# Editing a minibinder against a Gallaecimonas DUF3293 protein

The starting design is a 68-residue minibinder with an opening loop and three helices. It has no reliably predicted position on its target, a DUF3293 domain-containing protein from Gallaecimonas. All structures and binding effects here are computed, not measured.

Target sequence: MELWQLYQNTVFLMPKTPSRRLAFAIVTAHNPRGKALGEEANHYRDQRLEAELLGAGFHPLPLWGCSPDLKHREKSWAVVMAKTRAVELGLRLEQNAIYWVEQDRLYLVPCLLTEDECCLGRFSERLFDAELGGPGGF

Starting binder: MSLEDFTPDLKAKIVKFVLRKAAESESPEELRRNYSEFKRLFSGSLSEEEFEKVFREFMEELERERSR

Backbone model:
């Protein structure tokens, strides 16, 4: 399965849901260029991303992006920022793509990859409550 | 997040999401023909009995929606 197709099937696990009226990006620091890193390296990158966003005055909300077979996951952040700034952030984090949500519509937005941006339907239809908790959760 | 952190209800919801995405381009007949492929996709995440139940529930829901 190509990465672009894999990204289109991501589900999201989030303990606190942003308002449906908001527009926001979903960005991860995990696995730059789609290459798996170890848990410790990914955790460090995630902490740096959170610190950068907070230091810049943003209010990121944590979530997990997961493959639909539940075998792979990436810690991510939902953050209200300009879409062009979110793409620049994804490029700086060496991400293949990011997600954009607007009026409950989910978009897969290329960064390093060259495919065209596409709408994946409603964000709320693949958003699930992550009340599960634990170290791997939130 | 690992598989053991998911409740049966959450697993069922995610499986139904995958099946609903497939239903956007596949007929109910095609979905039934691909049953074994979907079962294989979720092996290790759901038991065969769990998957069979969720698949049956989804197909019943799909048929009801098309009847309304």
């Amino acid at each position: 399965m190509e990465l672009w197709q894999l990204y289109q099937n991501t589900v999201f696990l989030m303990p606190k849901t942003p308002s449906r009226r908001l527009a926001f990006a979903i960005v991860t620091a995990h696995n730059p260029r789609g290459k798996a890193l170890g848990e410790e390296a990914n955790h460090y990158r995630d902490q740096r991303l959170e610190a950068e966003l907070l230091g810049a005055g943003f209010h990121p909300l944590p979530l997990w992006g997961c493959s639909p077979d539940l075998k792979h996951r990436e810690k991510s952040w939902a953050v209200v920022m300009a879409k062009t700034r979110a793409v620049e952030l994804g490029l700086r984090l060496e991400q293949n793509a990011i997600y954009w949500v607007e009026q409950d519509r989910l978009y897969l937005v290329p960064c390093l990859l060259t495919e065209d941006e596409c709408c994946l339907g409603r964000f709320s239809e693949r958003l699930f409550d992550a009340e599960l908790g634990g170290p791997g959760g939130f | 997040m690992s598989l053991e952190d998911f409740t049966p209800d959450l697993k069922a919801k995610i499986v139904k999401f995958v099946l609903r995405k497939a239903a956007e381009s596949e007929s109910p007949e095609e979905l039934r023909r691909n049953y074994s492929e979907f079962k294989r996709l979720f092996s290790g995440s759901l038991s065969e009995e769990e998957f069979e139940k969720v698949f049956r529930e989804f197909m019943e829901e799909l048929e009801r929606e098309r009847s309304r």

Each mutant is built on the reference, the best design so far, and compared with it. Residues belong to the binder unless marked as the target's.

## Mutant 1

Q: Does L to Y at position 41 enhance binding to the target?

A: Yes, it is predicted to enhance binding. The binder now takes a definite position, with Y41 in helix 2 against target P68 and D69. Aromatic rings often sit well on proline, which may explain the gain. This mutant becomes the reference.

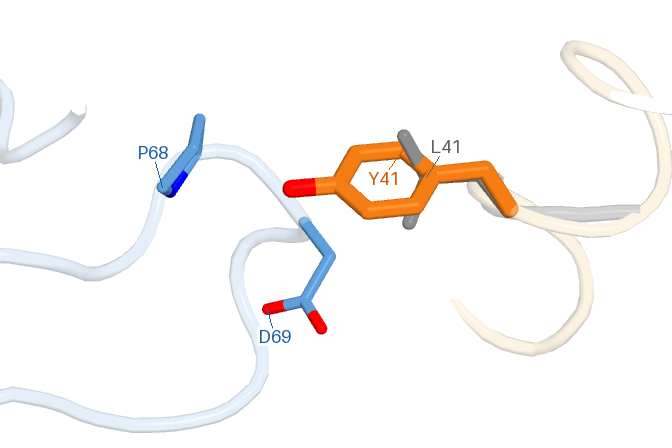
L to Y at position 41 beside target P68 and D69, with the old side chain gray, the new one orange and target residues blue. The close-ups each come from a single predicted structure, whose polar contacts are dashed; only those that persist from model to model count as bonds in the text.

## Mutant 2

Q: Rate V to A at position 18, F to Y at 42 and S to E at 43, together, as positive, negative or null for affinity.

A: Null, most likely, by prediction. In helix 1, A18 only grazes target P68, where valine rested. In helix 2, Y42 still meets target D69, and E43 keeps a backbone hydrogen bond to target K71, which needs no particular side chain.

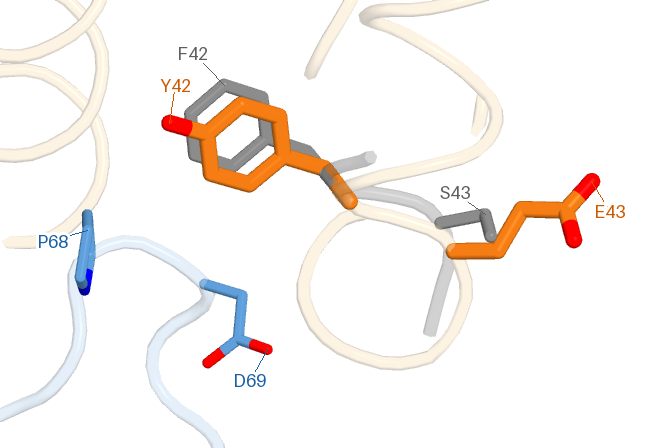
F to Y at position 42 and S to E at 43, with target P68 and D69.

## Mutant 3

Q: With F to D at position 17, is the binder stronger or weaker than the reference?

A: It is predicted to be much weaker. F17 in helix 1 lies against target V11 and R126; with aspartate, the binder has no reliable placement. A possible attraction to arginine apparently cannot replace the ring's broad nonpolar surface.

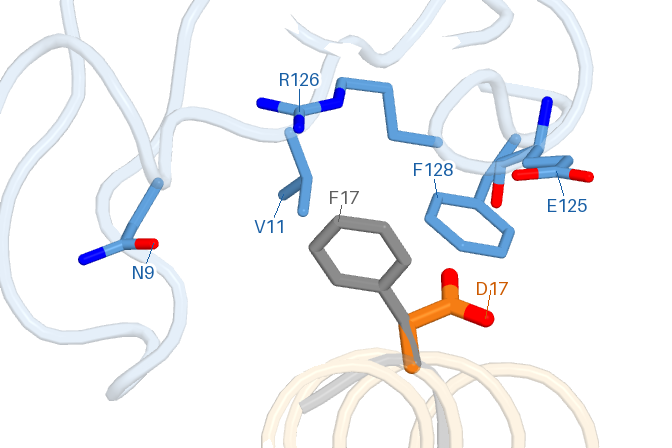
F to D at position 17, overlaid on the reference pose, with target V11, E125 and R126.

## Mutant 4

Q: How do D to S at position 5 and L to E at 10 affect the thermodynamic favourability of binding?

A: It is essentially unaffected in the model. Loop residue S5 hydrogen-bonds to target R73, which D5 only brushed, while M1 loses its own bond there. E10 in helix 1 keeps touching target L13 but leaves target F128. Gains and losses may cancel.

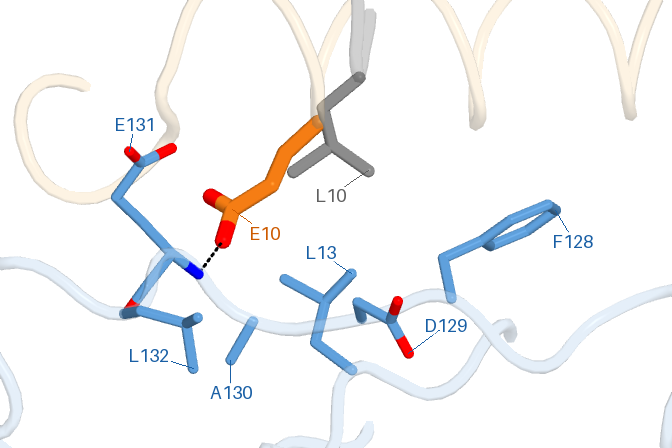
L to E at position 10, with target L13 and F128.

## Mutant 5

Q: Say whether combining L to W at position 10, I to M at 14 and Y to R at 41 hurts or helps binding.

A: It hurts predicted binding greatly, leaving no settled pose. In the reference, L10 and I14 cover a nonpolar patch including target V11, L13 and F128, and Y41 covers target P68. With all three replaced, no single edit can be blamed.

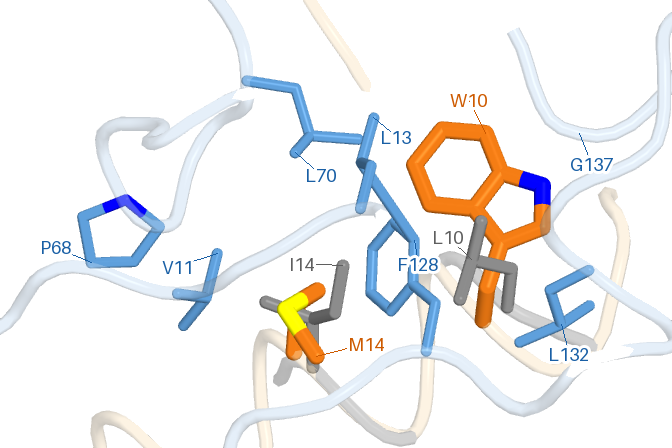
L to W at position 10 and I to M at 14, with target V11, L13, P68 and F128.

## Mutant 6

Q: Do L to F at position 3 and S to D at 45 enhance binding?

A: No, they reduce predicted binding, and the placement becomes uncertain. Loop residue L3 and helix 2 residue S45 both touch target L70, and S45 hydrogen-bonds to the target D69 backbone. The ring may crowd this spot, or the two aspartates may repel.

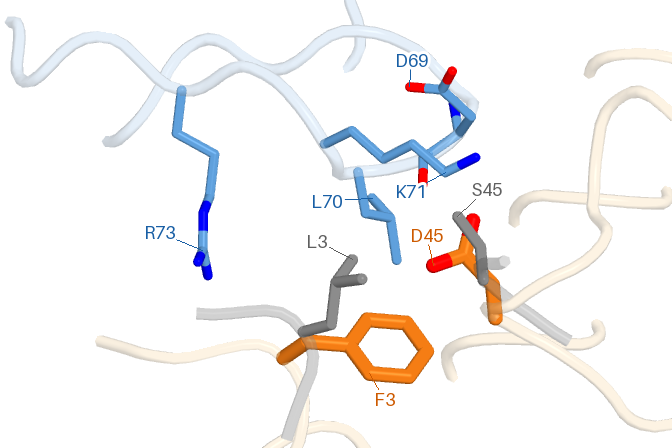
L to F at position 3 and S to D at 45, with target D69, L70 and R73.

## Mutant 7

Q: Rate M to L at position 1 with K to A at 39 as positive, negative or null for affinity.

A: Strongly positive, by prediction. L1 keeps methionine's contacts with target W64 and R73 and adds target L132. D5 gains hydrogen bonds to the backbone of target G133 and G134, and Y41 gains one to that of target D69. Position 39 in helix 2 has no lasting contact either way, so a better-seated loop is plausible, though neither edit is tested alone. Both enter the reference.

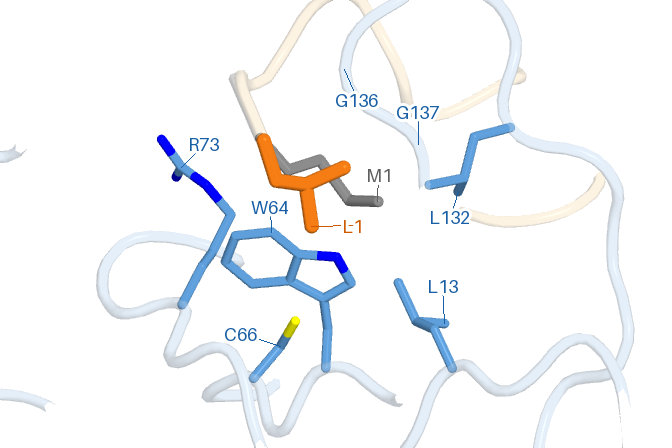
M to L at position 1, with target W64, R73 and L132.

## Mutant 8

Q: Do F to M at position 6 and T to Q at 7 make a stronger binder or a weaker one?

A: A much weaker one, as modelled. Loop residue F6 spans target L13, L70 and R73, whereas M6 reaches only L70. Q7 loses threonine's faint contact with target E131 and G133, and the binder shifts. Flexible methionine may anchor the loop poorly.

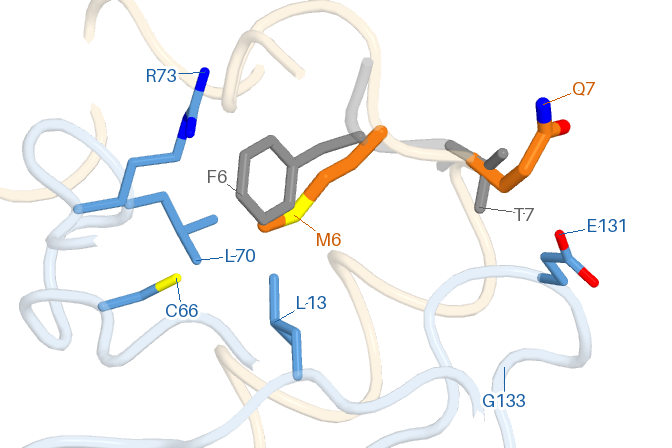
F to M at position 6 and T to Q at 7, with target L13, L70, R73 and E131.

## Mutant 9

Q: How is the favourability of binding affected by L to T at position 10?

A: It goes down sharply in the prediction. L10 nestles against target L13, F128 and A130; T10 instead hydrogen-bonds to the target D129 backbone, and the pose moves. Reach may matter more than polarity, since the longer glutamate in mutant 4 still meets target L13.

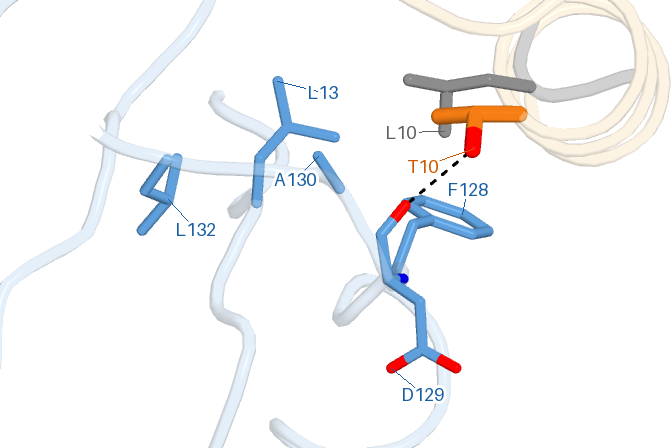
L to T at position 10, with target L13, F128, D129 and A130.

## Mutant 10

Q: Say whether F to M at position 42 hurts or helps binding.

A: It is expected to hurt. M42 still touches target P68 and D69, but Y41 and D5 lose their hydrogen bonds to the target backbone. A rigid ring may steady the wider interface, consistent with tyrosine being tolerated in mutant 2.

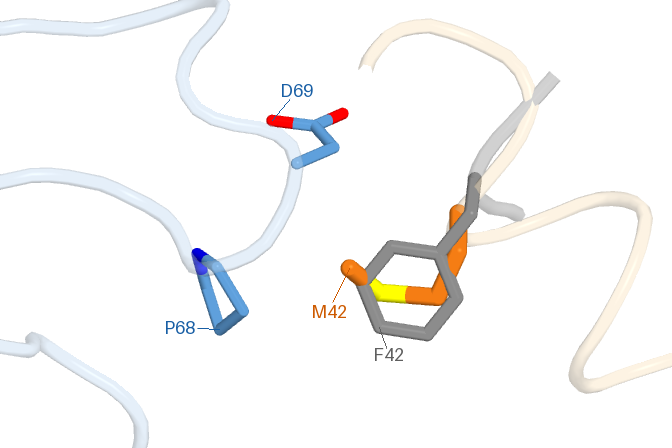
F to M at position 42, with target P68 and D69.

## Mutant 11

Q: Do D to F at position 5 and S to K at 45 enhance binding?

A: No, computed binding falls steeply. F5 trades hydrogen bonds with target G133 and G134 for contact with target W64 and L132. K45 still meets target L70 but brings positive charge near target R73. The binder shifts, and either edit could be responsible.

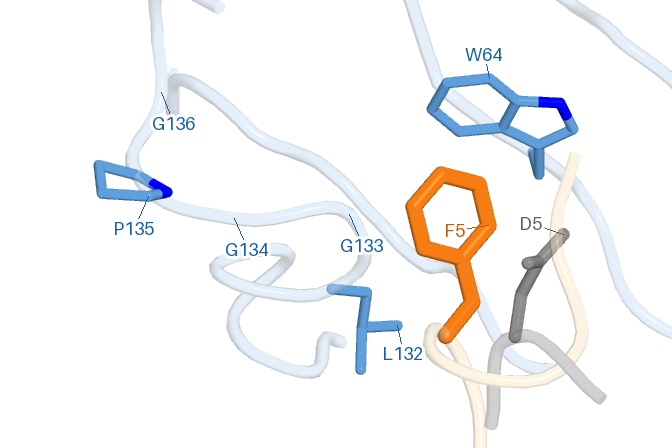
D to F at position 5, with target W64, L132, G133 and G134.

## Mutant 12

Q: Rate L to T at position 10, F to W at 17 and F to M at 42, together, as positive, negative or null for affinity.

A: Negative, the prediction suggests. T10 only skims the patch that leucine covered, while M42 keeps the ring's partners. W17 gains target N9 and F128 but leaves target E125. The contacts do not clearly explain why the loss is milder than with T10 alone.

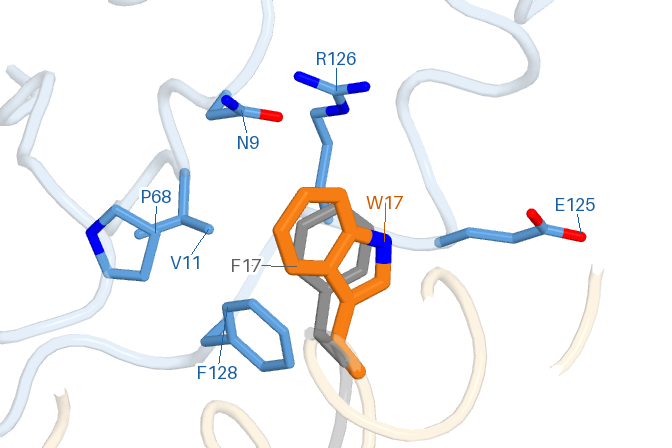
F to W at position 17, with target N9, V11, R126 and F128.

## Mutant 13

Q: Do F to I at position 6, L to A at 10 and F to Y at 42 make a stronger binder or a weaker one?

A: A weaker one, by computation. I6 keeps only target L13, and A10 loses target L13, F128 and A130. Y42 hydrogen-bonds to the target P68 backbone, but Y41 slips off that proline. Shortening position 10 is a plausible cause, given mutant 9.

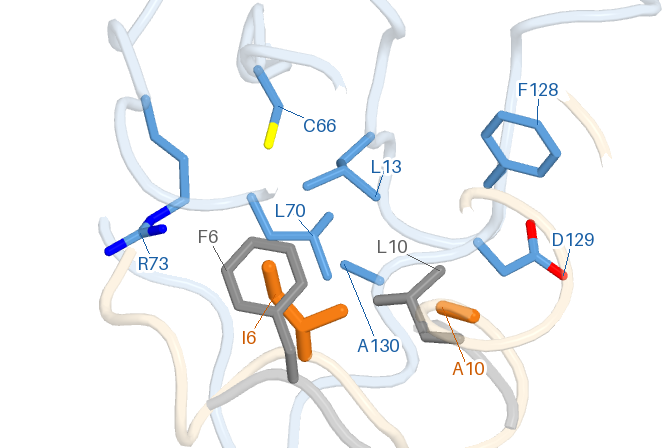
F to I at position 6 and L to A at 10, with target L13, L70 and F128.

## Mutant 14

Q: How do F to M at position 6 and K to I at 13 affect the favourability of binding?

A: It is predicted to drop a long way. I13 in helix 1 rests on target F128 as lysine did, but M6 merely brushes target L13, L70 and R73. This echoes mutant 8 and casts suspicion on methionine without isolating it.

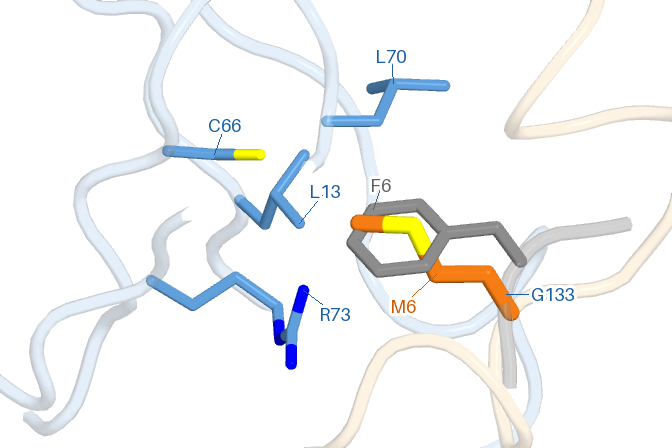
F to M at position 6, with target L13, C66, L70 and R73.

## Mutant 15

Q: Say whether D to N at position 5 with F to M at 42 hurts or helps binding.

A: It hurts badly in the model. N5 loses the bonds to target G133 and G134 and just grazes target L132, while M42 stays on target P68 and D69. The drop exceeds that for M42 alone, suggesting that N5 adds a cost, although the same hydrogen bonds disappear in both mutants.

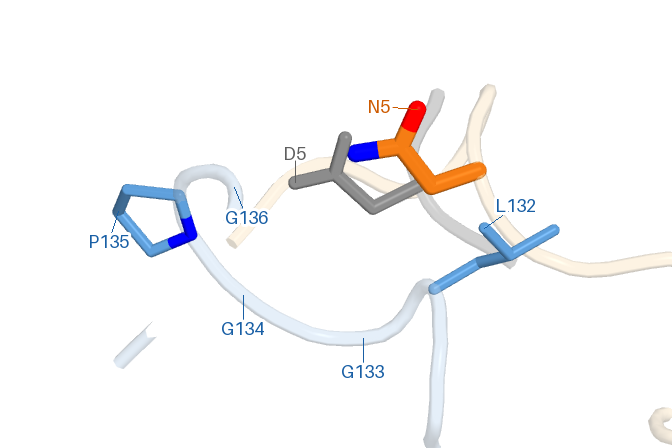
D to N at position 5, with target L132, G133 and G134.

## Mutant 16

Q: Do F to I at position 6, K to R at 11 and K to R at 53 enhance binding?

A: Yes, they are expected to. I6 holds target L13 and L70 but gives up target R73, which L3 now meets. R11 in helix 1 settles against target L70, which lysine hardly reached; position 53 in helix 3 still has no stable contact. Closer packing may outweigh the loss of D5's hydrogen bonds, though credit cannot be divided. All three edits enter the reference.

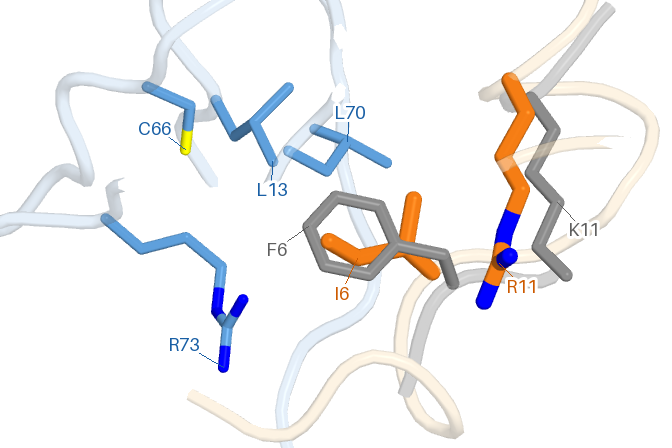
F to I at position 6 and K to R at 11, with target L13, L70 and R73.

## Mutant 17

Q: Rate I to A at position 14, F to W at 17 and L to F at 19, together, as positive, negative or null for affinity.

A: Strongly negative, as computed. I14 bridges target V11, P68 and F128, whereas A14 meets only target L70. W17 swaps target E125 for N9, position 19 stays out of the interface, and L10 loses target L13 and F128. Redistributing bulk probably spoils the fit of helix 1.

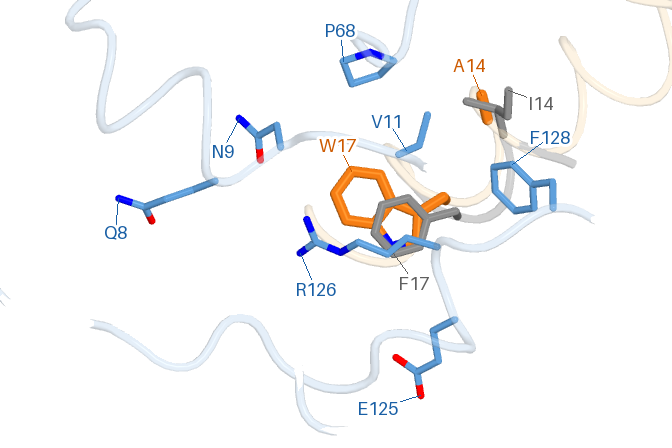
F to W at position 17 and I to A at 14, with target V11, P68, R126 and F128.

## Mutant 18

Q: Do T to S at position 7, F to W at 17 and V to T at 54 make a stronger binder or a weaker one?

A: A far weaker one is predicted. Positions 7 and 54 lack lasting target contacts before and after. W17 adds target N9 and F128 and a hydrogen bond to the target E125 backbone, yet the pose moves. The larger ring may displace the binder, or T54 may unsettle helix 3.

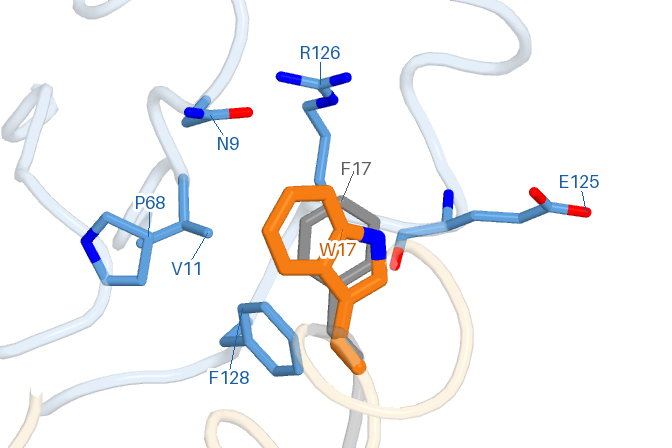
F to W at position 17, with target N9, E125, R126 and F128.

## Mutant 19

Q: How does F to M at position 42 affect the favourability of binding in the current reference?

A: It goes down greatly in the model. M42 again keeps target P68 and D69, but Y41 loses its hydrogen bond and L10 leaves target L13. As in mutant 10, the ring seems to support contacts beyond its own.

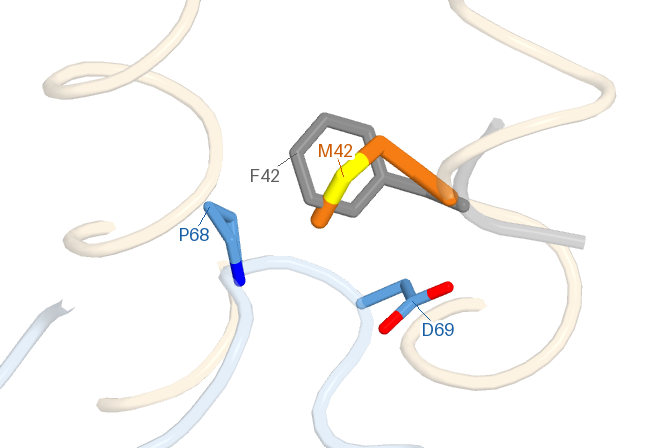
F to M at position 42, with target P68 and D69.

## What this target wants from a binder

The best design is mutant 16, predicted to bind far better than the start, with a confidently modelled interface. It carries L1, I6, R11, A39, Y41 and R53.

Final binder: LSLEDITPDLRAKIVKFVLRKAAESESPEELRRNYSEFARYFSGSLSEEEFERVFREFMEELERERSR

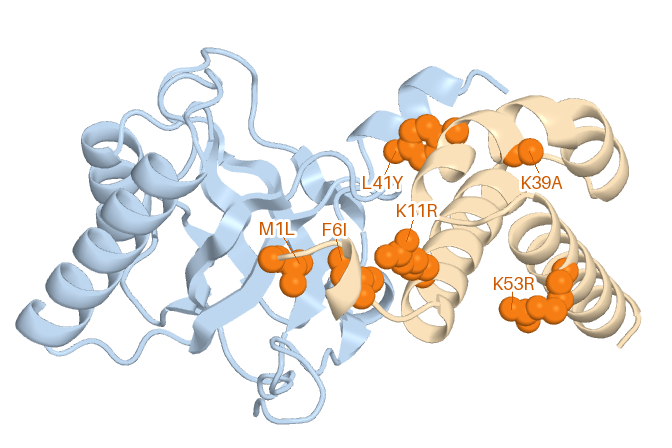
The final complex, with the target pale blue, the binder pale orange and side chains that differ from the start as orange spheres.

The predictions favour a largely nonpolar interface in three parts. In the opening loop, aliphatic L1, L3 and I6 cover target L13, W64, L70, R73 and L132. Helix 1 sets the sizeable aliphatic L10 and I14 and the ring of F17 across target V11, L13, R126 and F128, with long R11 beside target L70. Helix 2 does best with aromatic rings at 41 and 42, against target P68 and D69.

Single edits argue against threonine at 10, aspartate at 17 and methionine at 42. Combined edits, less decisively, disfavour methionine at 6, alanine at 10 or 14, tryptophan at 17, a charge at 45, and phenylalanine or asparagine at 5. Overall, the predictions favour preserving the nonpolar fit over trading it for a new hydrogen bond.